Engineer: What surface does the binder cover on this bacterial plasmid stabilization protein?
The target sequence is MKSVPIMAYRVDLTERAARDLTRLYQTINAADSTLARAWFNGLETVILSLDEHPARGAAVPEDDTLRQLLHGRKGHRYRIIYAIDETNRVVTVLHIRHGSRDAFMPDEPA
The starting binder is MTQAILDIYRFQARLAIRRLRRFGKAKVAELLGDLVRKAFTALRIGGFDDDNPDDVRAARDFVARLKSAADEILSQ

Modelled complex:
């Protein structure tokens, strides 16, 4: 075994992100729908993948210190919003949000 | 509610296990134990029903799986 994990990041969820995932699981009825369960499992796989190359995510339009990845198609598009601590090599997932609500729309002053 | 909460805690257990090479066996087993305790707190807040056999089965299976994973990690 070697110390290859120098490039791997620790991936953590905030309590808020865990609650977001729980609500989403319930909203799509993943307990009782095979398709919804598979979709949700895909979302979890994307989150797990943040341990490698987390900088691949796009900057969050609302806050360019944060990154995001998108998961889903056909009306079930969700944003995985996270921060990267390069010094400690930690990715912290902060929110899971529906992407169509505020995706790519900056706040505009009156 | 119970199944959603337990699925998210199972997912967090998968995150903890991926840290094994960086953090070592004892720390990862400790994290799994902490996750069981946190999951039970979340279940009580989320309306876990001691009289619902599906809830009881799901919670028992969750504990058994995490305990088995921790024991396997420590035995390596």
């Amino acid at each position: 075994m070697k110390s290859v994990p120098i490039m791997a990041y620790r991936v953590d969820l905030t309590e808020r992100a865990a609650r977001d995932l729980t609500r989403l699981y319930q909203t799509i009825n993943a307990a009782d729908s095979t398709l919804a369960r598979a979709w949700f499992n895909g979302l979890e796989t994307v989150i797990l993948s943040l341990d490698e190359h987390p900088a691949r995510g796009a900057a969050v339009p609302e806050d360019d210190t944060l990154r995001q990845l998108l998961h889903g198609r056909k009306g079930h598009r969700y944003r995985i919003i996270y921060a990267i601590d390069e010094t400690n090599r930690v990715v912290t997932v902060l929110h899971i949000r529906h992407g169509s609500r505020d995706a790519f729309m900056p706040d505009e002053p009156a | 509610m119970t199944q959603a909460i337990l699925d998210i805690y199972r997912f967090q257990a998968r995150l903890a296990i991926r840290r094994l090479r960086r953090f070592g066996k004892a720390k990862v087993a400790e994290l799994l134990g902490d996750l069981v305790r946190k999951a039970f707190t979340a279940l009580r807040i989320g309306g876990f029903d001691d009289d619902n056999p599906d809830d009881v089965r799901a919670a028992r299976d969750f504990v058994a799986r995490l305990k088995s994973a921790a024991d396997e990690i420590l035995s390596q």

Analyst: Its first helix lies across a largely hydrophobic patch formed by two target helices and a strand, with charged residues around the rim. All the structures and binding effects here are predicted by computation, not measured in a laboratory.

Engineer: What does arginine 18 to histidine do, in the binder's first helix?

Analyst: By the model, that variant is far less likely to bind. Arg18 rests against the target's Leu48 and forms a salt bridge with its Asp51. With histidine, no reliable complex emerges. A shorter, mostly neutral side chain probably cannot keep that charge pair.

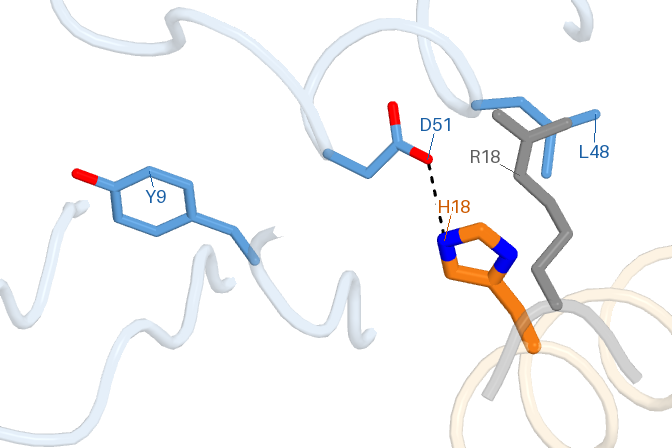
Arginine 18 to histidine near the target's Tyr9, Leu48 and Asp51, with the old side chain gray, the new one orange and target residues blue. Here and below, any dashes link polar atoms that lie close in one sampled model; the text follows the consensus of the predictions, so the two can differ.

Engineer: And arginine 22 to glutamine, one turn along?

Analyst: The predicted chance of binding falls. Arg22 only grazes the target, around Ala8 to Arg10 and at Asn88 and Arg89, yet the glutamine variant has no dependable placement. Such faint contacts do not explain the loss.

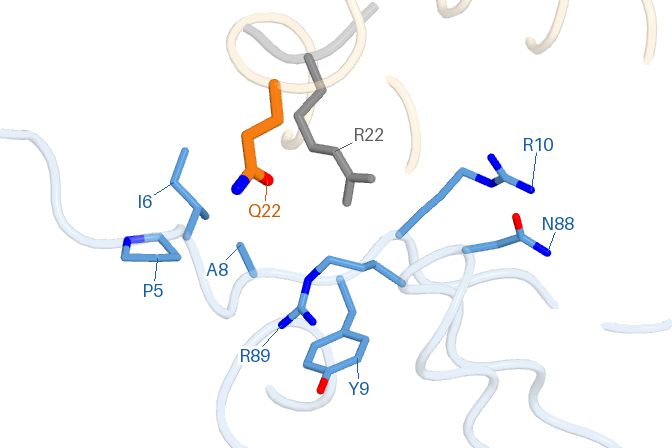
Arginine 22 to glutamine, with the target's Ala8, Tyr9, Arg10, Asn88 and Arg89.

Engineer: What about arginine 22 to serine?

Analyst: The model finds it about as likely to bind as the starting design, which remains the current lead. Serine makes no lasting contact, while the binder's Arg19 trades its links to the target's Val11 and Asp12 for a backbone hydrogen bond to Tyr9. Serine also removes the charge, so that alone cannot explain the glutamine result.

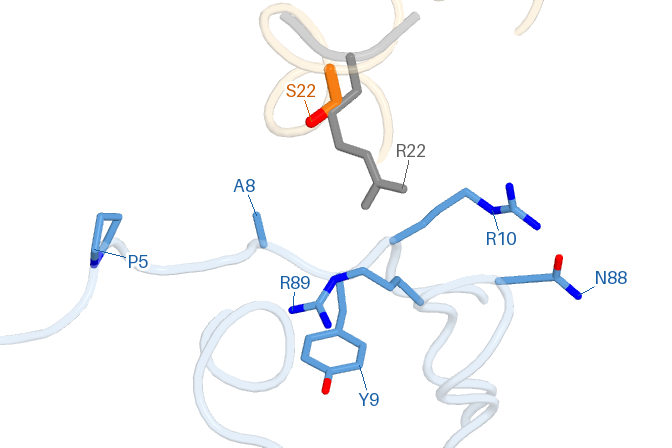
Arginine 22 to serine, with the target's Ala8, Tyr9 and Arg10.

Engineer: How does arginine 19 to tyrosine fare, together with alanine 26 to glutamate?

Analyst: The pair is much more likely to bind, by the model, and becomes the current lead. In the first helix, Arg19 has a hydrogen bond to the target's Val11 backbone and a salt bridge with Asp12, but sits near the equally positive Arg10. Tyrosine gives up both bonds and lies against Arg10 without repulsion. The binder's Phe23 shifts from Arg10 to the target's Val4 and Ala8. Position 26, in the second helix, has no steady contact either way. Relieving the repulsion may help, but neither substitution is tested alone.

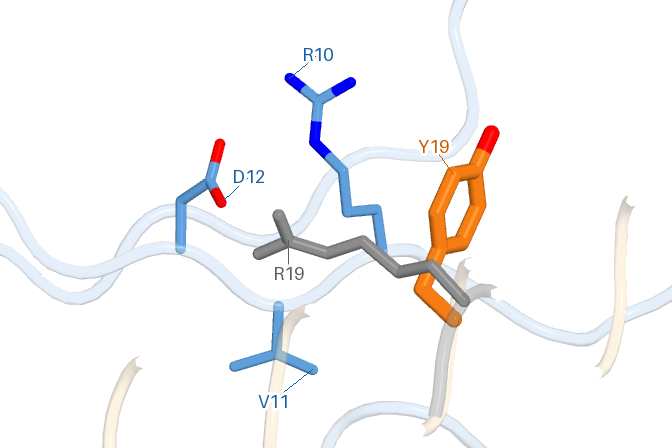
Arginine 19 to tyrosine, with the target's Arg10, Val11 and Asp12.

Engineer: What happens with phenylalanine 23 to asparagine, in the first helix?

Analyst: Binding becomes more likely in the model, so this is now the current lead. In place of the ring's contacts with the target's Val4 and Ala8, asparagine touches Met7 and hydrogen-bonds to the Ala8 backbone. A small amide plausibly suits this loop's exposed backbone. The binder's Arg18 also gains a hydrogen bond to the target's Leu48 backbone, and Tyr19 reaches the target's Tyr9.

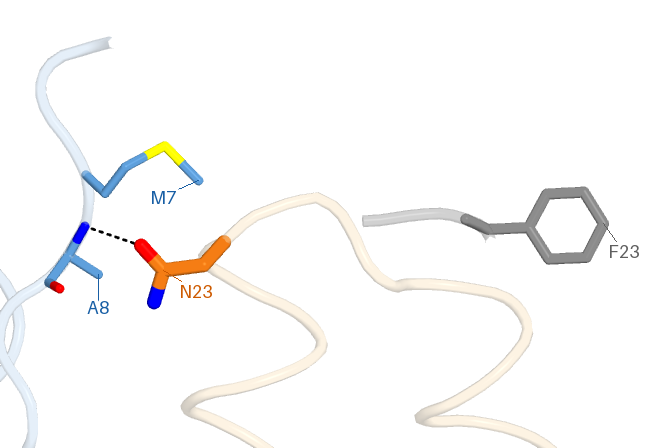
Phenylalanine 23 to asparagine beside the target's Met7 and Ala8, with the old binder laid onto the new pose.

Engineer: Take phenylalanine 11 to aspartate, with arginine 18 to lysine.

Analyst: Modelled binding is far less likely. Phe11, midway along the first helix, nestles among the target's Leu13, Leu21, Glu44, Ile47 and Leu48, while Arg18 holds Leu48 and Asp51. The variant yields no trustworthy complex. Aspartate would put a negative charge among hydrocarbons and beside Glu44, making it the likelier cause, though lysine may contribute.

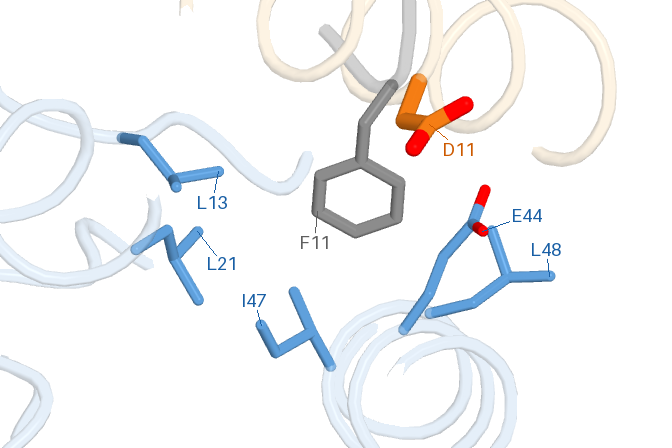
Phenylalanine 11 to aspartate, with the target's Leu13, Leu21, Glu44, Ile47 and Leu48.

Engineer: And phenylalanine 11 to tyrosine alone?

Analyst: By the model, it is much less likely to bind than the current lead. Tyrosine keeps the same neighbors and adds a hydrogen bond to the target's Glu44 backbone, so the contacts do not reveal the cost. Perhaps the hydroxyl crowds the pocket, or sheds water at a price that bond cannot repay.

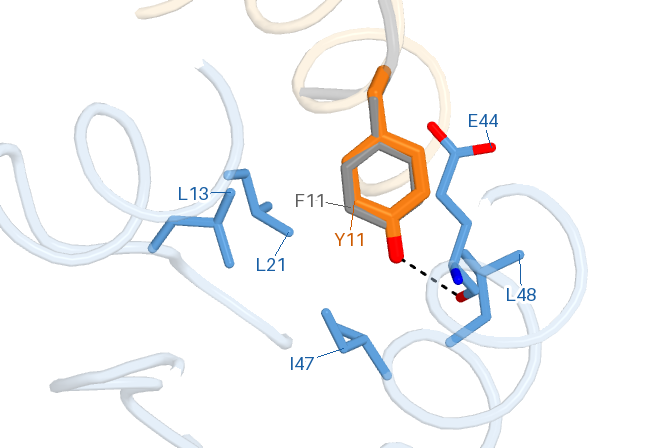
Phenylalanine 11 to tyrosine, with the target's Leu13, Leu21, Glu44, Ile47 and Leu48.

Engineer: What about phenylalanine 11 to histidine?

Analyst: The predicted likelihood of binding drops sharply. The smaller, more polar ring still meets the target's Glu44, Ile47 and Leu48 but loses Leu13 and Leu21. Taken together, these variants suggest that the pocket favors a fully nonpolar side chain.

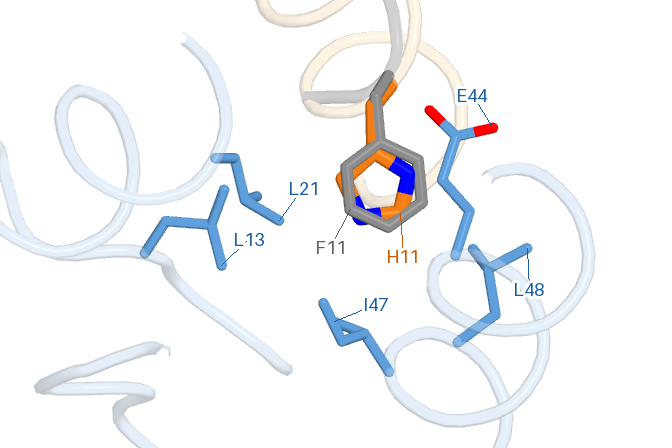
Phenylalanine 11 to histidine, with the target's Leu13, Leu21, Glu44, Ile47 and Leu48.

Engineer: How about isoleucine 8 to phenylalanine with glutamine 12 to arginine, both in the first helix?

Analyst: That combination is far less likely to bind, according to the model. Ile8 fits among the target's Ala18, Leu21, Thr22 and Phe40, and Gln12 leans on Leu13. With both replaced, the binder finds no convincing position. The ring may be too bulky, or arginine unwelcome beside leucine; the two effects cannot be separated.

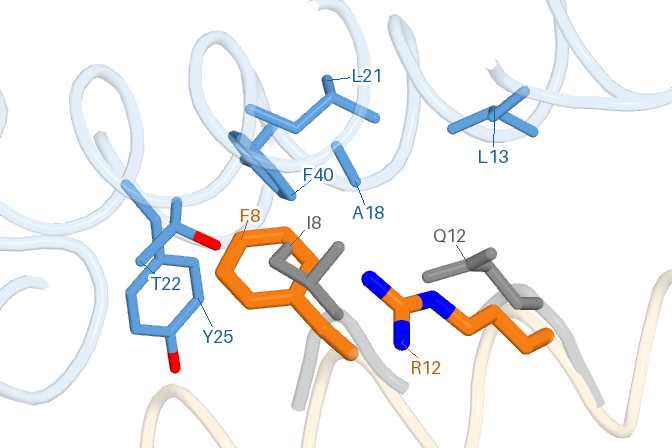
Isoleucine 8 to phenylalanine and glutamine 12 to arginine, with the target's Leu13, Ala18, Leu21, Thr22 and Phe40.

Engineer: What does tyrosine 19 to aspartate do?

Analyst: It makes binding much less likely in the model. Aspartate still touches the target's Arg10 but loses Tyr9, and the binder's Asn23 lets go of Met7 and Ala8. Although an acid seems a natural partner for Arg10, no salt bridge appears. The broad ring probably supports this end of the interface better.

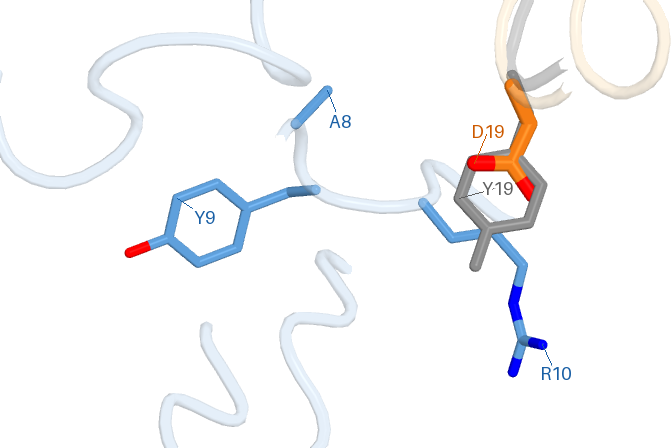
Tyrosine 19 to aspartate, with the target's Ala8, Tyr9 and Arg10.

Engineer: And aspartate 7 to glutamate, early in the first helix?

Analyst: The model rates it more likely to bind, and it takes over as the current lead. Asp7 touches the target's Tyr25 and hydrogen-bonds to it; glutamate keeps only the packing. The contacts do not explain the gain, though glutamate's greater preference for helices might.

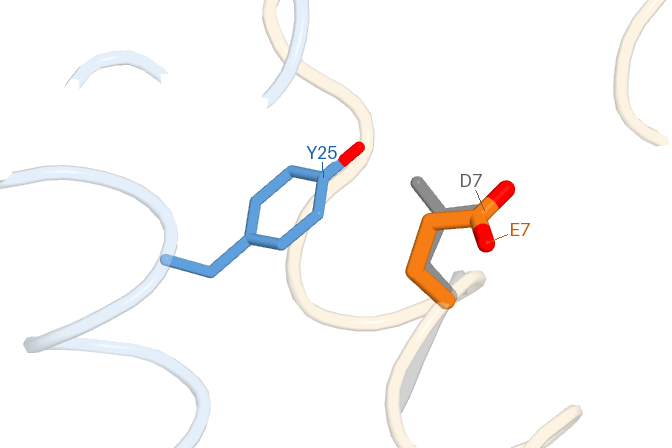
Aspartate 7 to glutamate, with the target's Tyr25.

Engineer: What about threonine 2 to valine, in the binder's opening loop?

Analyst: That variant is less likely to bind, by the model. Thr2 touches the target's Ala31, whereas valine has no steady partner. Farther off, the binder's Arg18 and Asn23 lose their hydrogen bonds to the target's backbone, and Asp71 loses a salt bridge with the target's Arg10. Threonine's hydroxyl may steady the start of the helix and, with it, the whole placement.

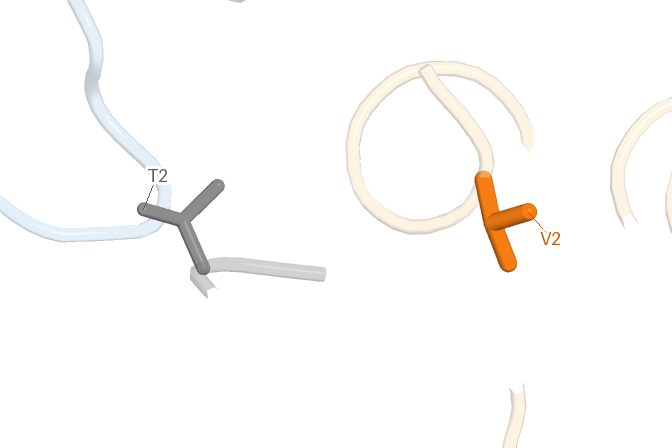
Threonine 2 to valine, with the old binder laid onto the new pose and no target residue close enough to draw.

Engineer: What does arginine 37 to glutamine do in the second helix?

Analyst: The predicted chance of binding is about the same, and the current lead stays. Neither side chain steadily engages the target, so this charge seems dispensable.

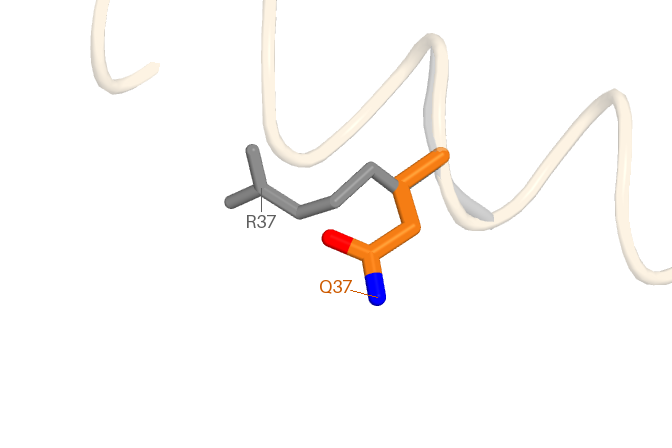
Arginine 37 to glutamine, with no target residue close enough to draw.

Engineer: And leucine 43 to glutamine, in that helix?

Analyst: It is roughly as likely to bind, by the model. The position is off the interface before and after, which probably explains why a polar side chain is tolerated.

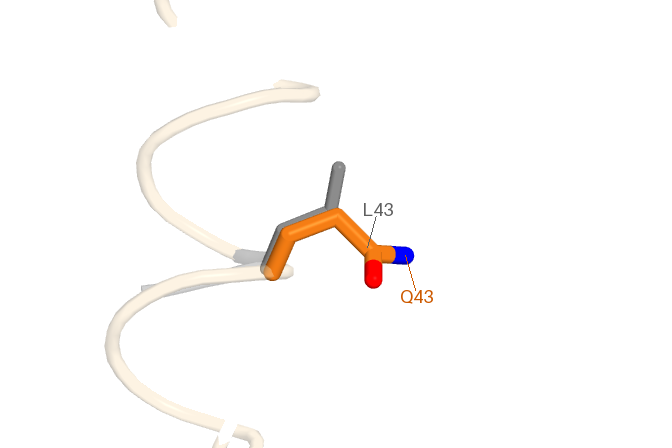
Leucine 43 to glutamine, with no target residue within drawing range.

Engineer: How about isoleucine 45 to alanine?

Analyst: The model sees essentially no change in the likelihood of binding. Trimming this second-helix side chain removes no stable contact with the target, and alanine adds none.

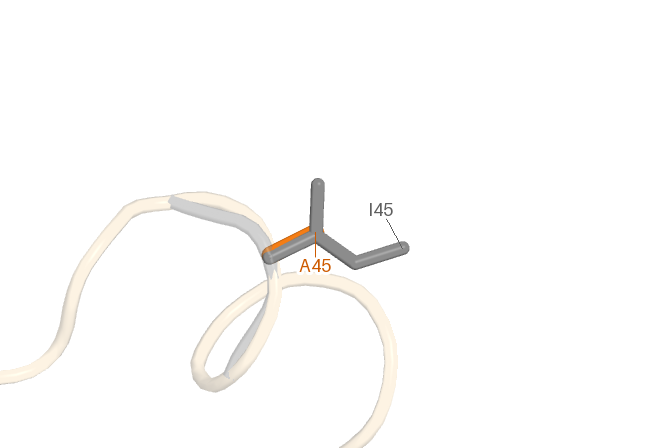
Isoleucine 45 to alanine, with no target residue near enough to show.

Engineer: And leucine 31 to serine?

Analyst: Binding is about equally likely in the prediction. Neither residue at this second-helix position holds the target. That does not establish whether the binder's own fold stays as stable.

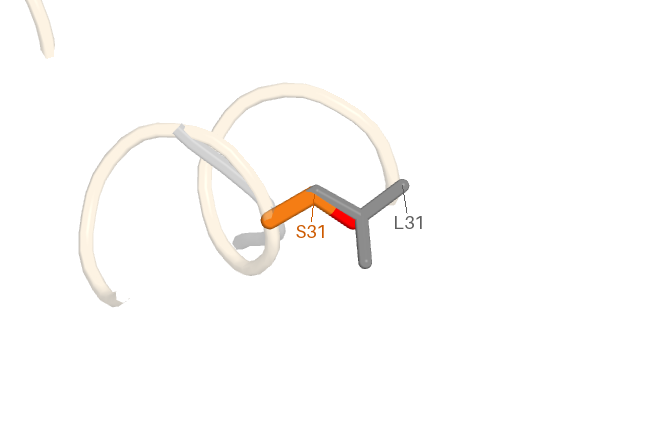
Leucine 31 to serine, with no target residue close enough to show.

Engineer: What comes of glutamate 7 to tyrosine, with arginine 18 to lysine?

Analyst: By the model, it is about as likely to bind as the current lead, which stays. Tyr7 keeps the target's Tyr25, extends to Arg37, Phe40 and Glu44, and hydrogen-bonds to Asn41 and Glu44. Lys18 preserves arginine's interactions with Leu48 and Asp51, including the salt bridge. This points further toward Asp11 in the earlier pair, although a gain from tyrosine could be masking a cost from lysine.

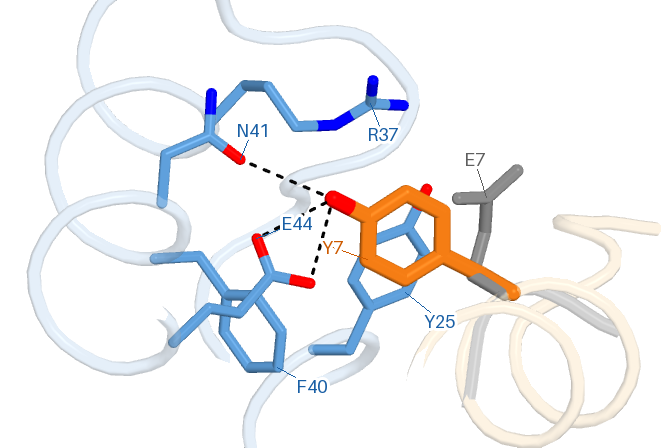
Glutamate 7 to tyrosine, with the target's Tyr25, Arg37, Phe40, Asn41 and Glu44.

Engineer: What about leucine 35 to threonine, in the second helix?

Analyst: The modelled chance of binding hardly moves. Neither side chain has a lasting target contact, and the binder's Arg22 slips off the target's Ala8 without evident cost.

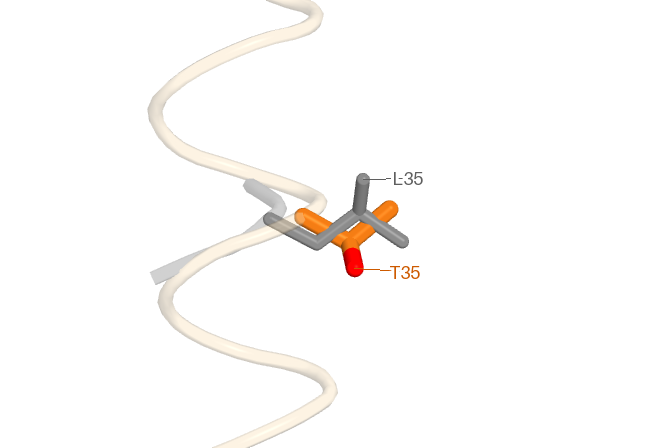
Leucine 35 to threonine, with no target residue near enough to draw.

Engineer: And asparagine 23 to histidine, with aspartate 50 to tyrosine?

Analyst: Together they are less likely to bind, by the model. Histidine keeps the hydrogen bond to the target's Ala8 backbone and lies against Met7 and Ala8. Asp50, in a binder loop, only brushes the target's Gln26, and tyrosine makes no steady contact. Elsewhere, the binder's Gln3 takes the target's Ala31 from Thr2, and Glu7 approaches the like-charged Glu44. That shift may matter, but neither substitution can be singled out.

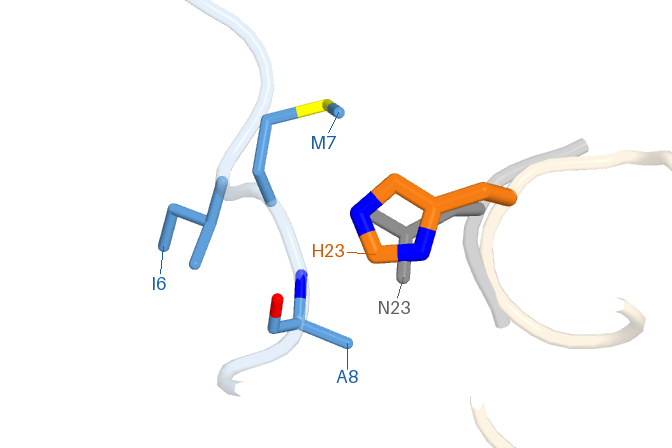
Asparagine 23 to histidine, with the target's Ile6, Met7 and Ala8.

Engineer: Which design comes out best overall?

Analyst: The one carrying aspartate 7 to glutamate, arginine 19 to tyrosine, phenylalanine 23 to asparagine and alanine 26 to glutamate. By the model, it is far more likely to bind than the starting design, and its interface is predicted with confidence.
Its sequence is MTQAILEIYRFQARLAIRYLRRNGKEKVAELLGDLVRKAFTALRIGGFDDDNPDDVRAARDFVARLKSAADEILSQ

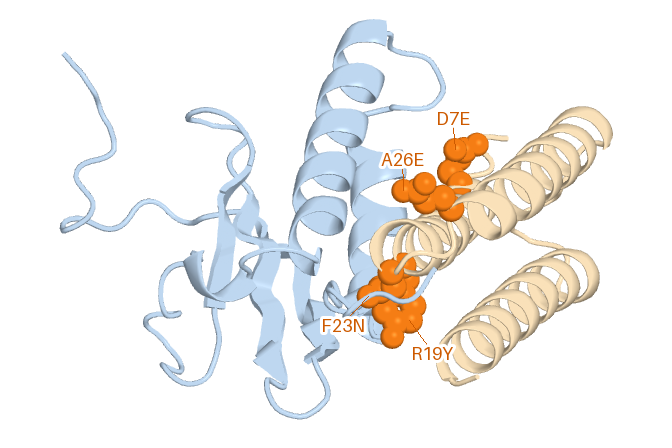
The whole final complex, with the target pale blue, the binder pale orange and side chains that differ from the start as orange spheres.

Engineer: So what does this target want from a binder?

Analyst: The predictions favor a helix with a nonpolar center: Phe11 in the pocket lined by the target's Leu13, Leu21, Ile47 and Leu48, flanked by the binder's Ile8 and Leu15. Around it, they favor long, positive side chains facing the target's acids, with Arg14 at Glu44, Arg18 at Asp51 and Arg22 at Asp51 and Glu52. Position 14 goes untested, as does 15, and lysine may serve at 18.

At one end, they favor a neutral aromatic at 19 against the target's Tyr9 and Arg10, and a small amide at 23 for its Ala8 backbone. The binder's Asp71, in the third helix, also pairs with that Arg10. At the other end, they favor threonine at 2 and glutamate over aspartate at 7, beside the target's Tyr25.

They disfavor polar groups at 11, histidine at 18, aspartate at 19, glutamine at 22, valine at 2, and enlarging 8 and 12 together. The single substitutions in the second helix change little, and extra contacts alone do not ensure better predicted binding.